A phenylalanine on a helix of the target, an MPT63-like domain-containing protein from Mycobacteriaceae, stands out among acidic neighbors. The starting design, an 85-residue minibinder, rests its terminal tryptophan against it, pairs its second strand with a target strand, and lays its second helix over the pairing. All structures and outcomes here are computed, not measured, with each effect judged by comparing modelled interfaces.

Target sequence: MVLARRLARMGVLPMLTVKTLAKAAGASAAVAIAATFGGLGSAAAQSGDFNALPVDPNLLTDSLAYTAAPFIINPNGQQGVEAKYTHREGGTRSITTTILLYPNEQAAIASLSAAADQVAMPRKVAAAVGANGNLVSGTTLNGTQSTSVLTFNQGNVATTIEFDGPANDPAPEDFVIDLGKKQDTAILDWQGV

Starting binder: SEEERKRDKKRMKELKKRLDELMKKLEKYADKYNGTANFDYQSADVDAEVSFPLSSLDDAEEYIELLDEFLELMAEWVELRHKYW

Backbone model:
């Protein structure tokens, strides 16, 4: 076959490409296997709509585990969004995501320091989420619930995700980190980067 | 039940151990073939692309077998995480 030999001489080599993409929605994963003589990618970016910004925790769990309250747009008059999710089984678990825009990155970083104030007996660990990621775990100030507060910034956007649950059943760290990483990705997409 | 919770927590520890091992093996293939590799089973975020020359189909076959096991075990990990939050 003359065409195949010409492509090889021009440095176009036959390849088997395995591309894998999986997002945490149960057991679903996509694996693509393609033979290529070269390849290209594409991308698109958008920004602006706070209502689409919070990540639904049902992507990480049973798709019906959490019910969202109506989002609060521009909470307390500040640009951003607050989303509260309550676990359907009795409402003993809740997740509150607050995403706020600041004038600059330093202001966003400064806003993150308050997270420990709402946690009794806090244990603090660095979290590999966004920039300056931090996880503070303990109980609510009245001691009746477990609470974990993940904070991070992405540029001038500050995010706080609070996980409140039964005192004997705190949010697992891997669940907290998973939601945080997905939220950071959504923020990056929202920013157009 | 208490016994079910204990079995599930033990299973999660076993899954973490095997997933960490599989992740390292998959990353080694990605490095060998200058591919991209994100195999974050804890965040259930997988985004990887590895291209194999046709002269290396044995490596491609092993990579796909490891990947199939990794994806199956990651799905179990996610399901167990869901049971407990």
């Amino acid at each position: 076959m003359v065409l195949a030999r010409r492509l090889a001489r021009m440095g176009v080599l036959p390849m088997l490409t395995v591309k894998t993409l999986a997002k945490a929605a149960g057991a679903s994963a996509a694996v693509a296997i393609a033979a290529t003589f070269g390849g290209l990618g594409s991308a698109a970016a958008q920004s602006g709509d706070f209502n689409a910004l919070p990540v639904d925790p049902n992507l990480l769990t049973d798709s019906l585990a959490y019910t969202a309250a109506p989002f609060i747009i521009n909470p307390n008059g500040q640009q951003g969004v607050e989303a509260k999710y309550t676990h359907r089984e009795g409402g003993t678990r809740s997740i509150t995501t607050t995403i706020l825009l600041y004038p600059n990155e330093q202001a966003a970083i400064a806003s993150l320091s308050a997270a420990a104030d709402q946690v009794a007996m806090p244990r603090k660990v660095a979290a590999a989420v966004g920039a300056n990621g931090n996880l503070v775990s303990g109980t609510t100030l009245n001691g009746t619930q477990s609470t974990s507060v993940l904070t991070f910034n992405q540029g001038n956007v500050a995010t706080t995700i609070e996980f409140d649950g039964p005192a004997n059943d705190p949010a697992p760290e891997d669940f907290v980190i998973d939601l945080g990483k997905k939220q950071d990705t959504a923020i990056l997409d929202w920013q157009g980067v | 039940s208490e016994e079910e919770r204990k079995r599930d927590k033990k299973r999660m520890k076993e899954l973490k151990k095997r997933l960490d091992e599989l992740m390292k093996k998959l990353e080694k293939y990605a490095d060998k073939y200058n591919g991209t590799a994100n195999f974050d089973y804890q965040s259930a975020d997988v985004d990887a692309e590895v291209s194999f020359p046709l002269s290396s189909l044995d490596d491609a076959e092993e990579y796909i077998e490891l990947l199939d096991e990794f994806l199956e075990l990651m799905a179990e990990w996610v399901e167990l995480r869901h049971k407990y939050w």

What does Ala48→Gln + Phe52→Asn + Leu71→Val do to the starting binder, our first incumbent? Predicted affinity is lower. In the incumbent, Ala48 pairs its backbone with target Thr20, Phe52 lies against target Val18, and Leu71 meets target Thr20 and Ala29. The mutant cannot be placed reliably, so a loss of nonpolar cover is only a plausible explanation.

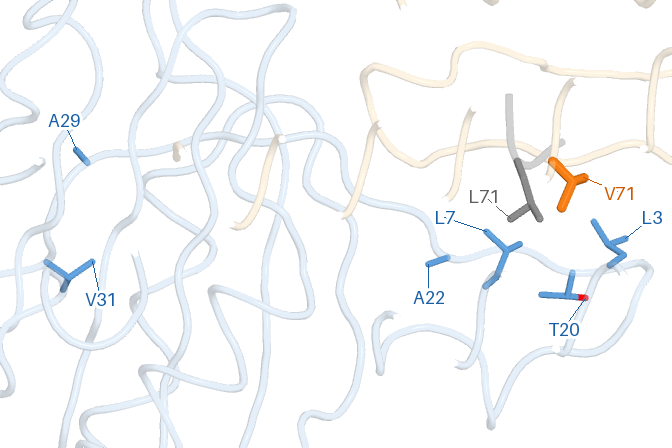
Leu71→Val near target Thr20, Ala29 and Val31, with the old side chain gray, the new one orange and target residues blue. The close-ups each come from a single predicted structure, whose polar contacts are dashed; the description keeps to bonds found in a majority of the models.

How does Glu49→Ile + Phe52→Gly + Leu67→Arg fare? It is expected to reduce affinity, and its binding arrangement is uncertain. Glu49 originally touches target Thr17 and Lys19, while Leu67 reaches from the helix to target Thr20 and Val31. Glycine at 52 removes a ring and may loosen the strand, though any of the substitutions could be responsible.

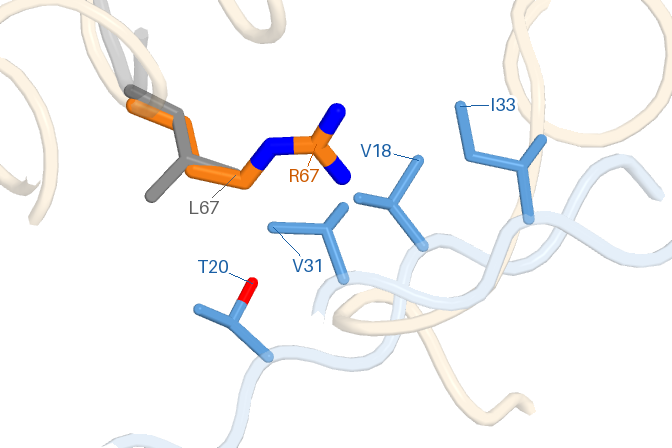
Leu67→Arg, laid onto the earlier design's pose, near target Val18, Thr20, Val31 and Ile33.

What follows from Ser43→Thr + Val46→Tyr + Ile64→Leu? The set is predicted to destabilize the complex. The incumbent's loop residue Ser43 touches target Asp178, Val46 sits against target Thr20 and Ala22, and Ile64 meets target Val18 and Ile33. Tyrosine may be too bulky for valine's place, but there is no dependable model of the mutant to confirm it.

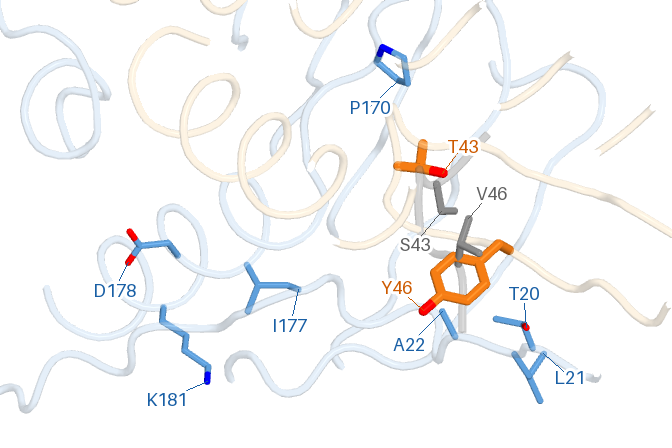
Val46→Tyr + Ser43→Thr near target Thr20, Ala22 and Asp178.

Where does Ala44→Phe + Glu49→Ser + Tyr63→Phe lead? To lower predicted affinity, with no trustworthy placement on the target. Ala44 lies close against target Ala24, their backbones hydrogen-bonded, so a ring there might crowd the pairing. The mutant also shortens the side chain at 49 and removes the hydroxyl from Tyr63, a helix residue touching target Val18.

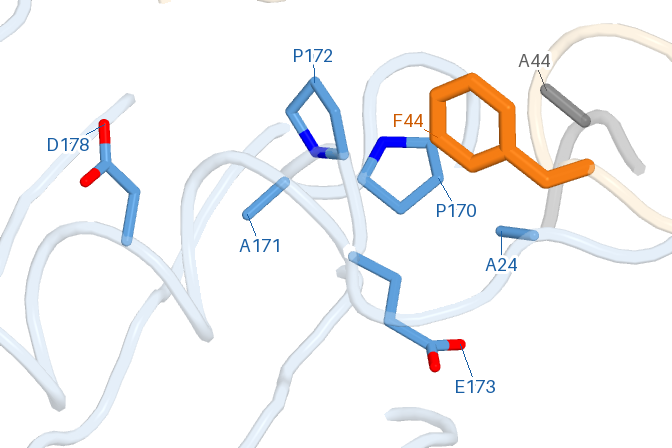
Ala44→Phe near target Ala24, Pro172 and Glu173.

What about Phe52→Leu + Leu54→Val? This pair is expected to reduce affinity. Phe52, near the strand's end, covers target Val18, and Leu54 in the following loop leans on target Pro14. Both replacements are nonpolar, which suggests that size or shape matters here, although the mutant's own contacts remain unresolved.

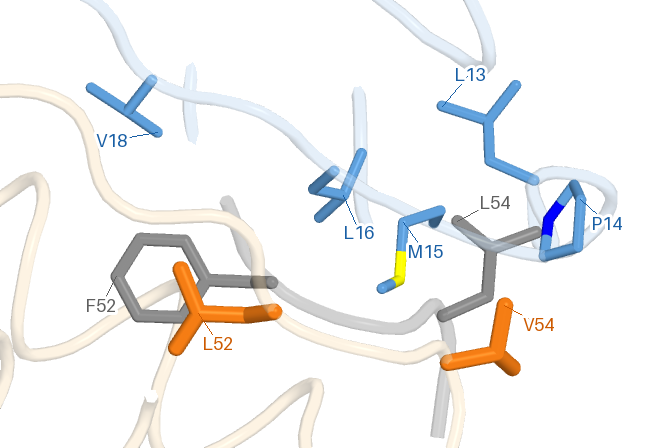
Phe52→Leu + Leu54→Val near target Pro14, Leu16 and Val18.

How does Val46→Ile + Ser51→Val + Tyr63→Phe compare? Its predicted affinity is lower, and the starting design remains the incumbent. Ser51 hydrogen-bonds to target Thr17, which a valine side chain cannot do. That is one possible cost, but the binder's position is uncertain and the changes at 46 and 63 could also contribute.

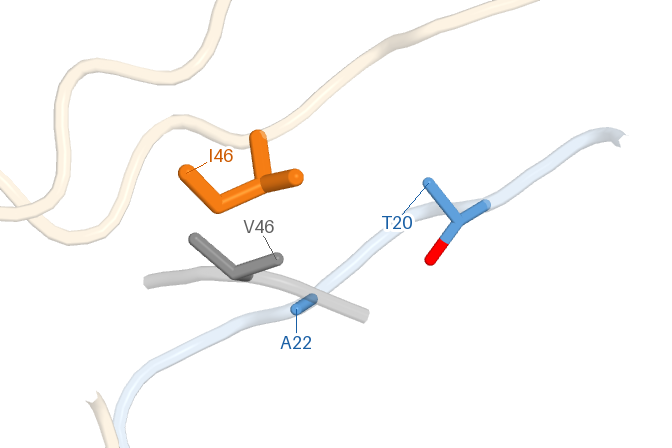
Val46→Ile beside target Thr20 and Ala22.

What happens with Leu54→Ala + Leu67→Lys? Predicted affinity is higher, and this mutant becomes the incumbent. The binder shifts, and Ala54 makes a backbone hydrogen bond with target Pro14, where leucine only rested against it. Lys67 lies along target Val18 and Thr20, probably using the nonpolar part of its side chain. Binder Arg5 and Lys9 gain salt bridges to target Asp62 and Glu89, respectively, while binder Trp77 lets go of target Asp174. The gain may reflect this whole rearrangement, and neither substitution can claim it alone.

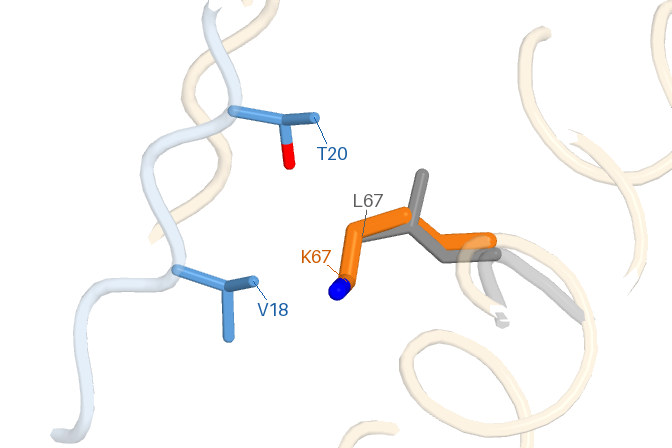
Leu67→Lys beside target Val18 and Thr20, with the old binder laid onto the new pose.

On this background, what does Val46→Ile + Met74→Phe do? It is predicted to destabilize the complex. Ile46 keeps its backbone bond to target Ala22 but loses valine's contact with target Thr20. On the helix, Met74 only grazes target Ala22, and Phe74 finds no lasting partner. The salt bridge from binder Arg5 to target Asp62 also disappears, and new contacts elsewhere apparently do not compensate.

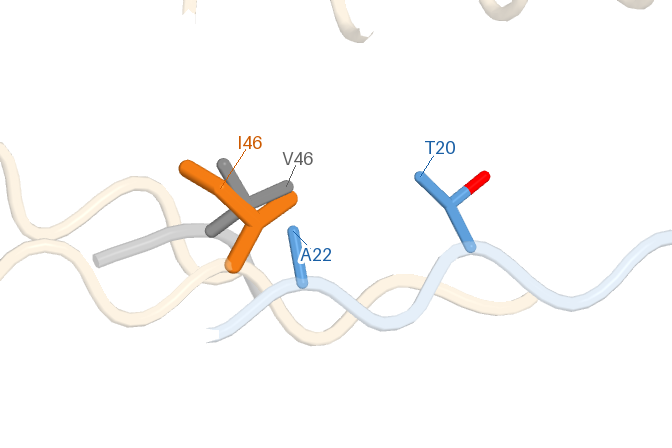
Val46→Ile with target Thr20 and Ala22.

What is the effect of Leu71→Lys + Tyr84→Phe? Predicted affinity is far lower, and no reliable complex emerges. Leu71 presses against target Thr20, so lysine may bring a charge into a sheltered spot. Tyr84 bonds to target Arg93 through its backbone, which phenylalanine could also do. That makes position 71 the likelier cause, without isolating it.

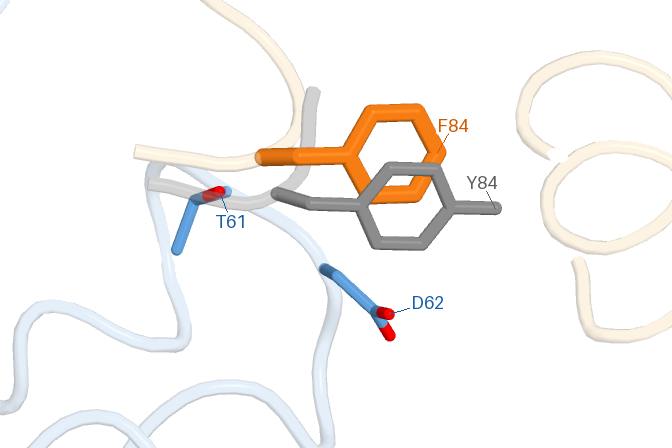
Tyr84→Phe near target Thr61 and Asp62.

And Val46→Phe + Ala48→Asn? This mutant is expected to reduce affinity sharply. The incumbent's Val46 and Ala48 pair their backbones with target Ala22 and Thr20, respectively. A bulky ring and an asparagine, generally a poor strand former, might disrupt that pairing, though the mutant's placement is too uncertain to show it.

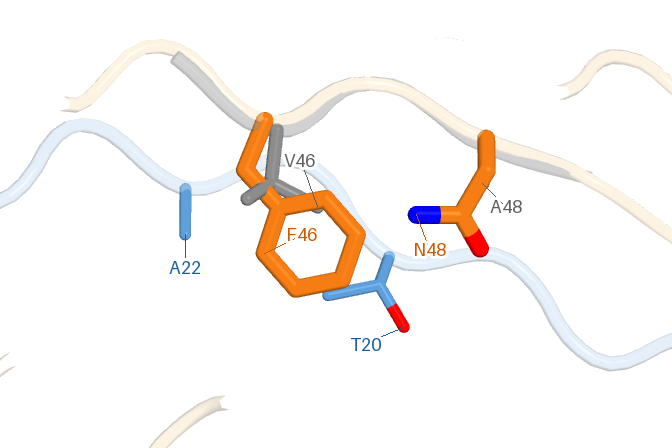
Val46→Phe + Ala48→Asn beside target Thr20 and Ala22.

What comes of Ala48→Leu + Met74→Phe + His82→Tyr? The combination is predicted to stabilize the complex, and all three substitutions are carried forward. Leu48 keeps the backbone bond to target Thr20 and adds side-chain contact, while Phe74 now reaches target Ala24. Near the helix's end, Tyr82 retains histidine's contacts with target Asp174 and Phe175, extends to target Gly26, Ala27 and Leu60, and hydrogen-bonds to target Asp178. Binder Gln42 also gains hydrogen bonds. Fuller packing is a reasonable explanation, but Phe74 also appears in a losing mutant, so its own value is unclear.

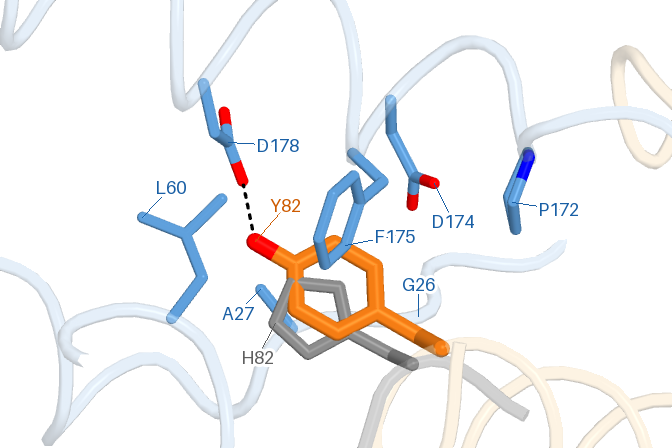
His82→Tyr among target Gly26, Ala27, Asp174, Phe175 and Asp178.

How does the complex respond to Asp45→Tyr + Asp58→Glu? Predicted affinity is about the same, so the incumbent stays. On the strand, position 45 trades a salt bridge with target Lys23 for nonpolar contact with target Leu21, perhaps an even exchange. On the helix, Asp58 only brushes target Arg9, leaving little to lose when Glu58 makes no regular contact.

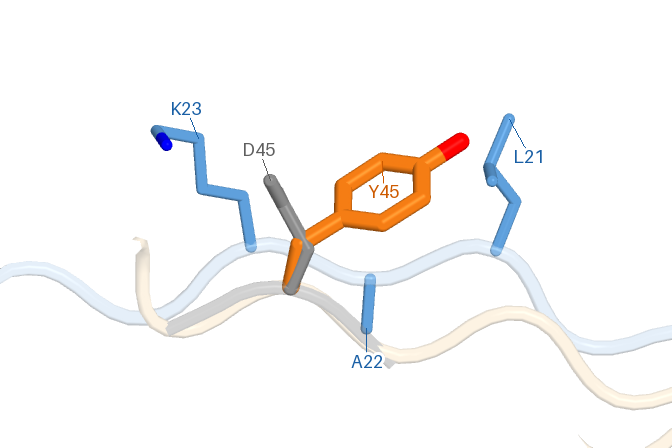
Asp45→Tyr near target Leu21, Ala22 and Lys23.

What does Met23→Ala do by itself? It is expected to enhance affinity and joins the incumbent. Neither side chain at this position in the binder's first helix keeps contact with the target. Binder Asp45 gains packing against target Lys23, but the contacts do not really explain the result, and the effect may be indirect.

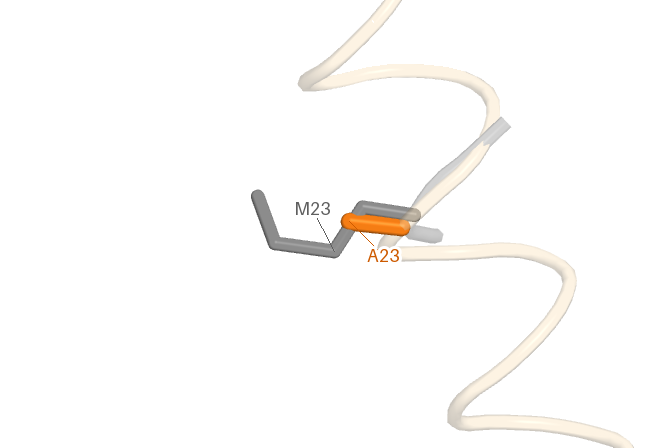
Met23→Ala, with no target residue close enough to be drawn.

Where does Leu48→Ser + Glu79→Asp leave the design? Predicted affinity is much lower. Ser48 preserves the backbone bond to target Thr20 but gives up leucine's packing, and Asp79 loses a faint contact with the target loop around Gly26. Binder Asp40 also loses its salt bridge to target Arg123. Lost nonpolar contact at 48 is a likely contributor, though the substitutions are not tested separately.

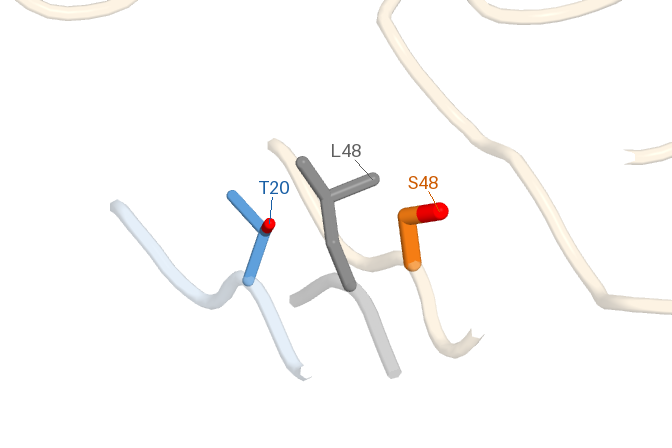
Leu48→Ser beside target Thr20.

What does Tyr82→Gly bring? It is predicted to destabilize the complex greatly. Tyrosine spans target Gly26, Ala27, Asp174 and Phe175 and hydrogen-bonds to target Asp178, whereas glycine only skims target Ser28 and Phe175. This lone substitution ties the loss to position 82, probably through the missing ring and hydroxyl, and perhaps through a looser helix.

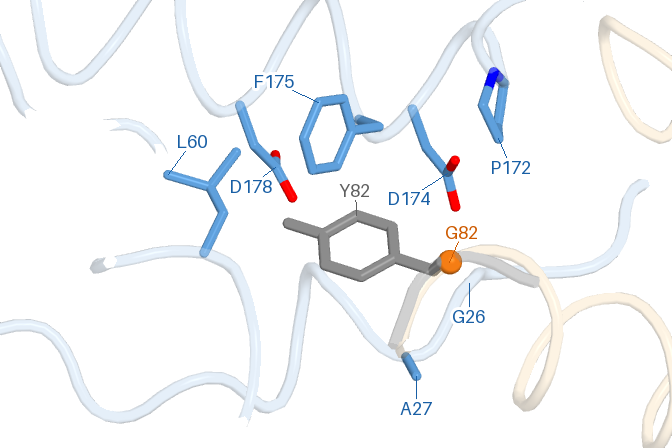
Tyr82→Gly among target Gly26, Ala27, Asp174, Phe175 and Asp178.

The best design overall carries Met23→Ala + Ala48→Leu + Leu54→Ala + Leu67→Lys + Met74→Phe + His82→Tyr, and its predicted affinity is far higher than the starting binder's.

Final binder: SEEERKRDKKRMKELKKRLDELAKKLEKYADKYNGTANFDYQSADVDLEVSFPASSLDDAEEYIELKDEFLELFAEWVELRYKYW

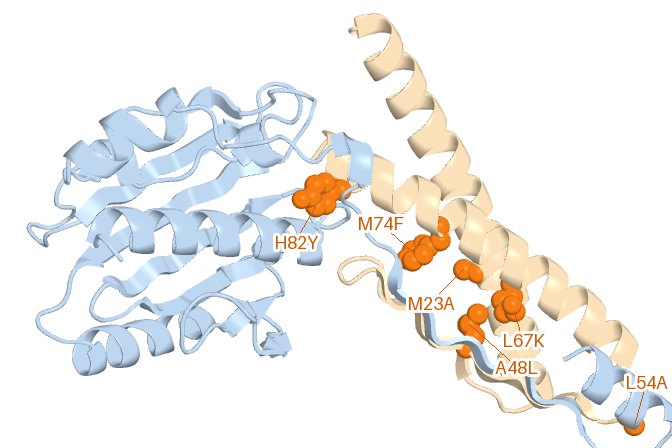
The whole final complex, with the target pale blue, the binder pale orange and side chains that differ from the start as orange spheres.

For this target, the predictions favor a binder whose residues 44 to 54 pair backbone to backbone with the target from Ala24 to Pro14. The preferred strand has compact side chains at 44 and 46, leucine at 48, a hydroxyl at 51 and phenylalanine at 52, followed by alanine at 54. The helix above covers target Val18, Thr20 and Ala24 with Lys67, Leu71 and Phe74. These preferences come from grouped substitutions and are best read together.

The clearest single preferences are tyrosine at 82, reaching target Phe175 and Asp178, and alanine over methionine at 23, away from the interface. Binder Trp85 nestles among target Tyr66, Phe163, Pro172 and Phe175, and binder Gln42 hydrogen-bonds to target Ser148, though neither is varied. The predictions argue against glycine at 82 and, more tentatively, against extra bulk at 44 or 46, polar residues at 48, removing the ring at 52, and a shorter or charged side chain at 71.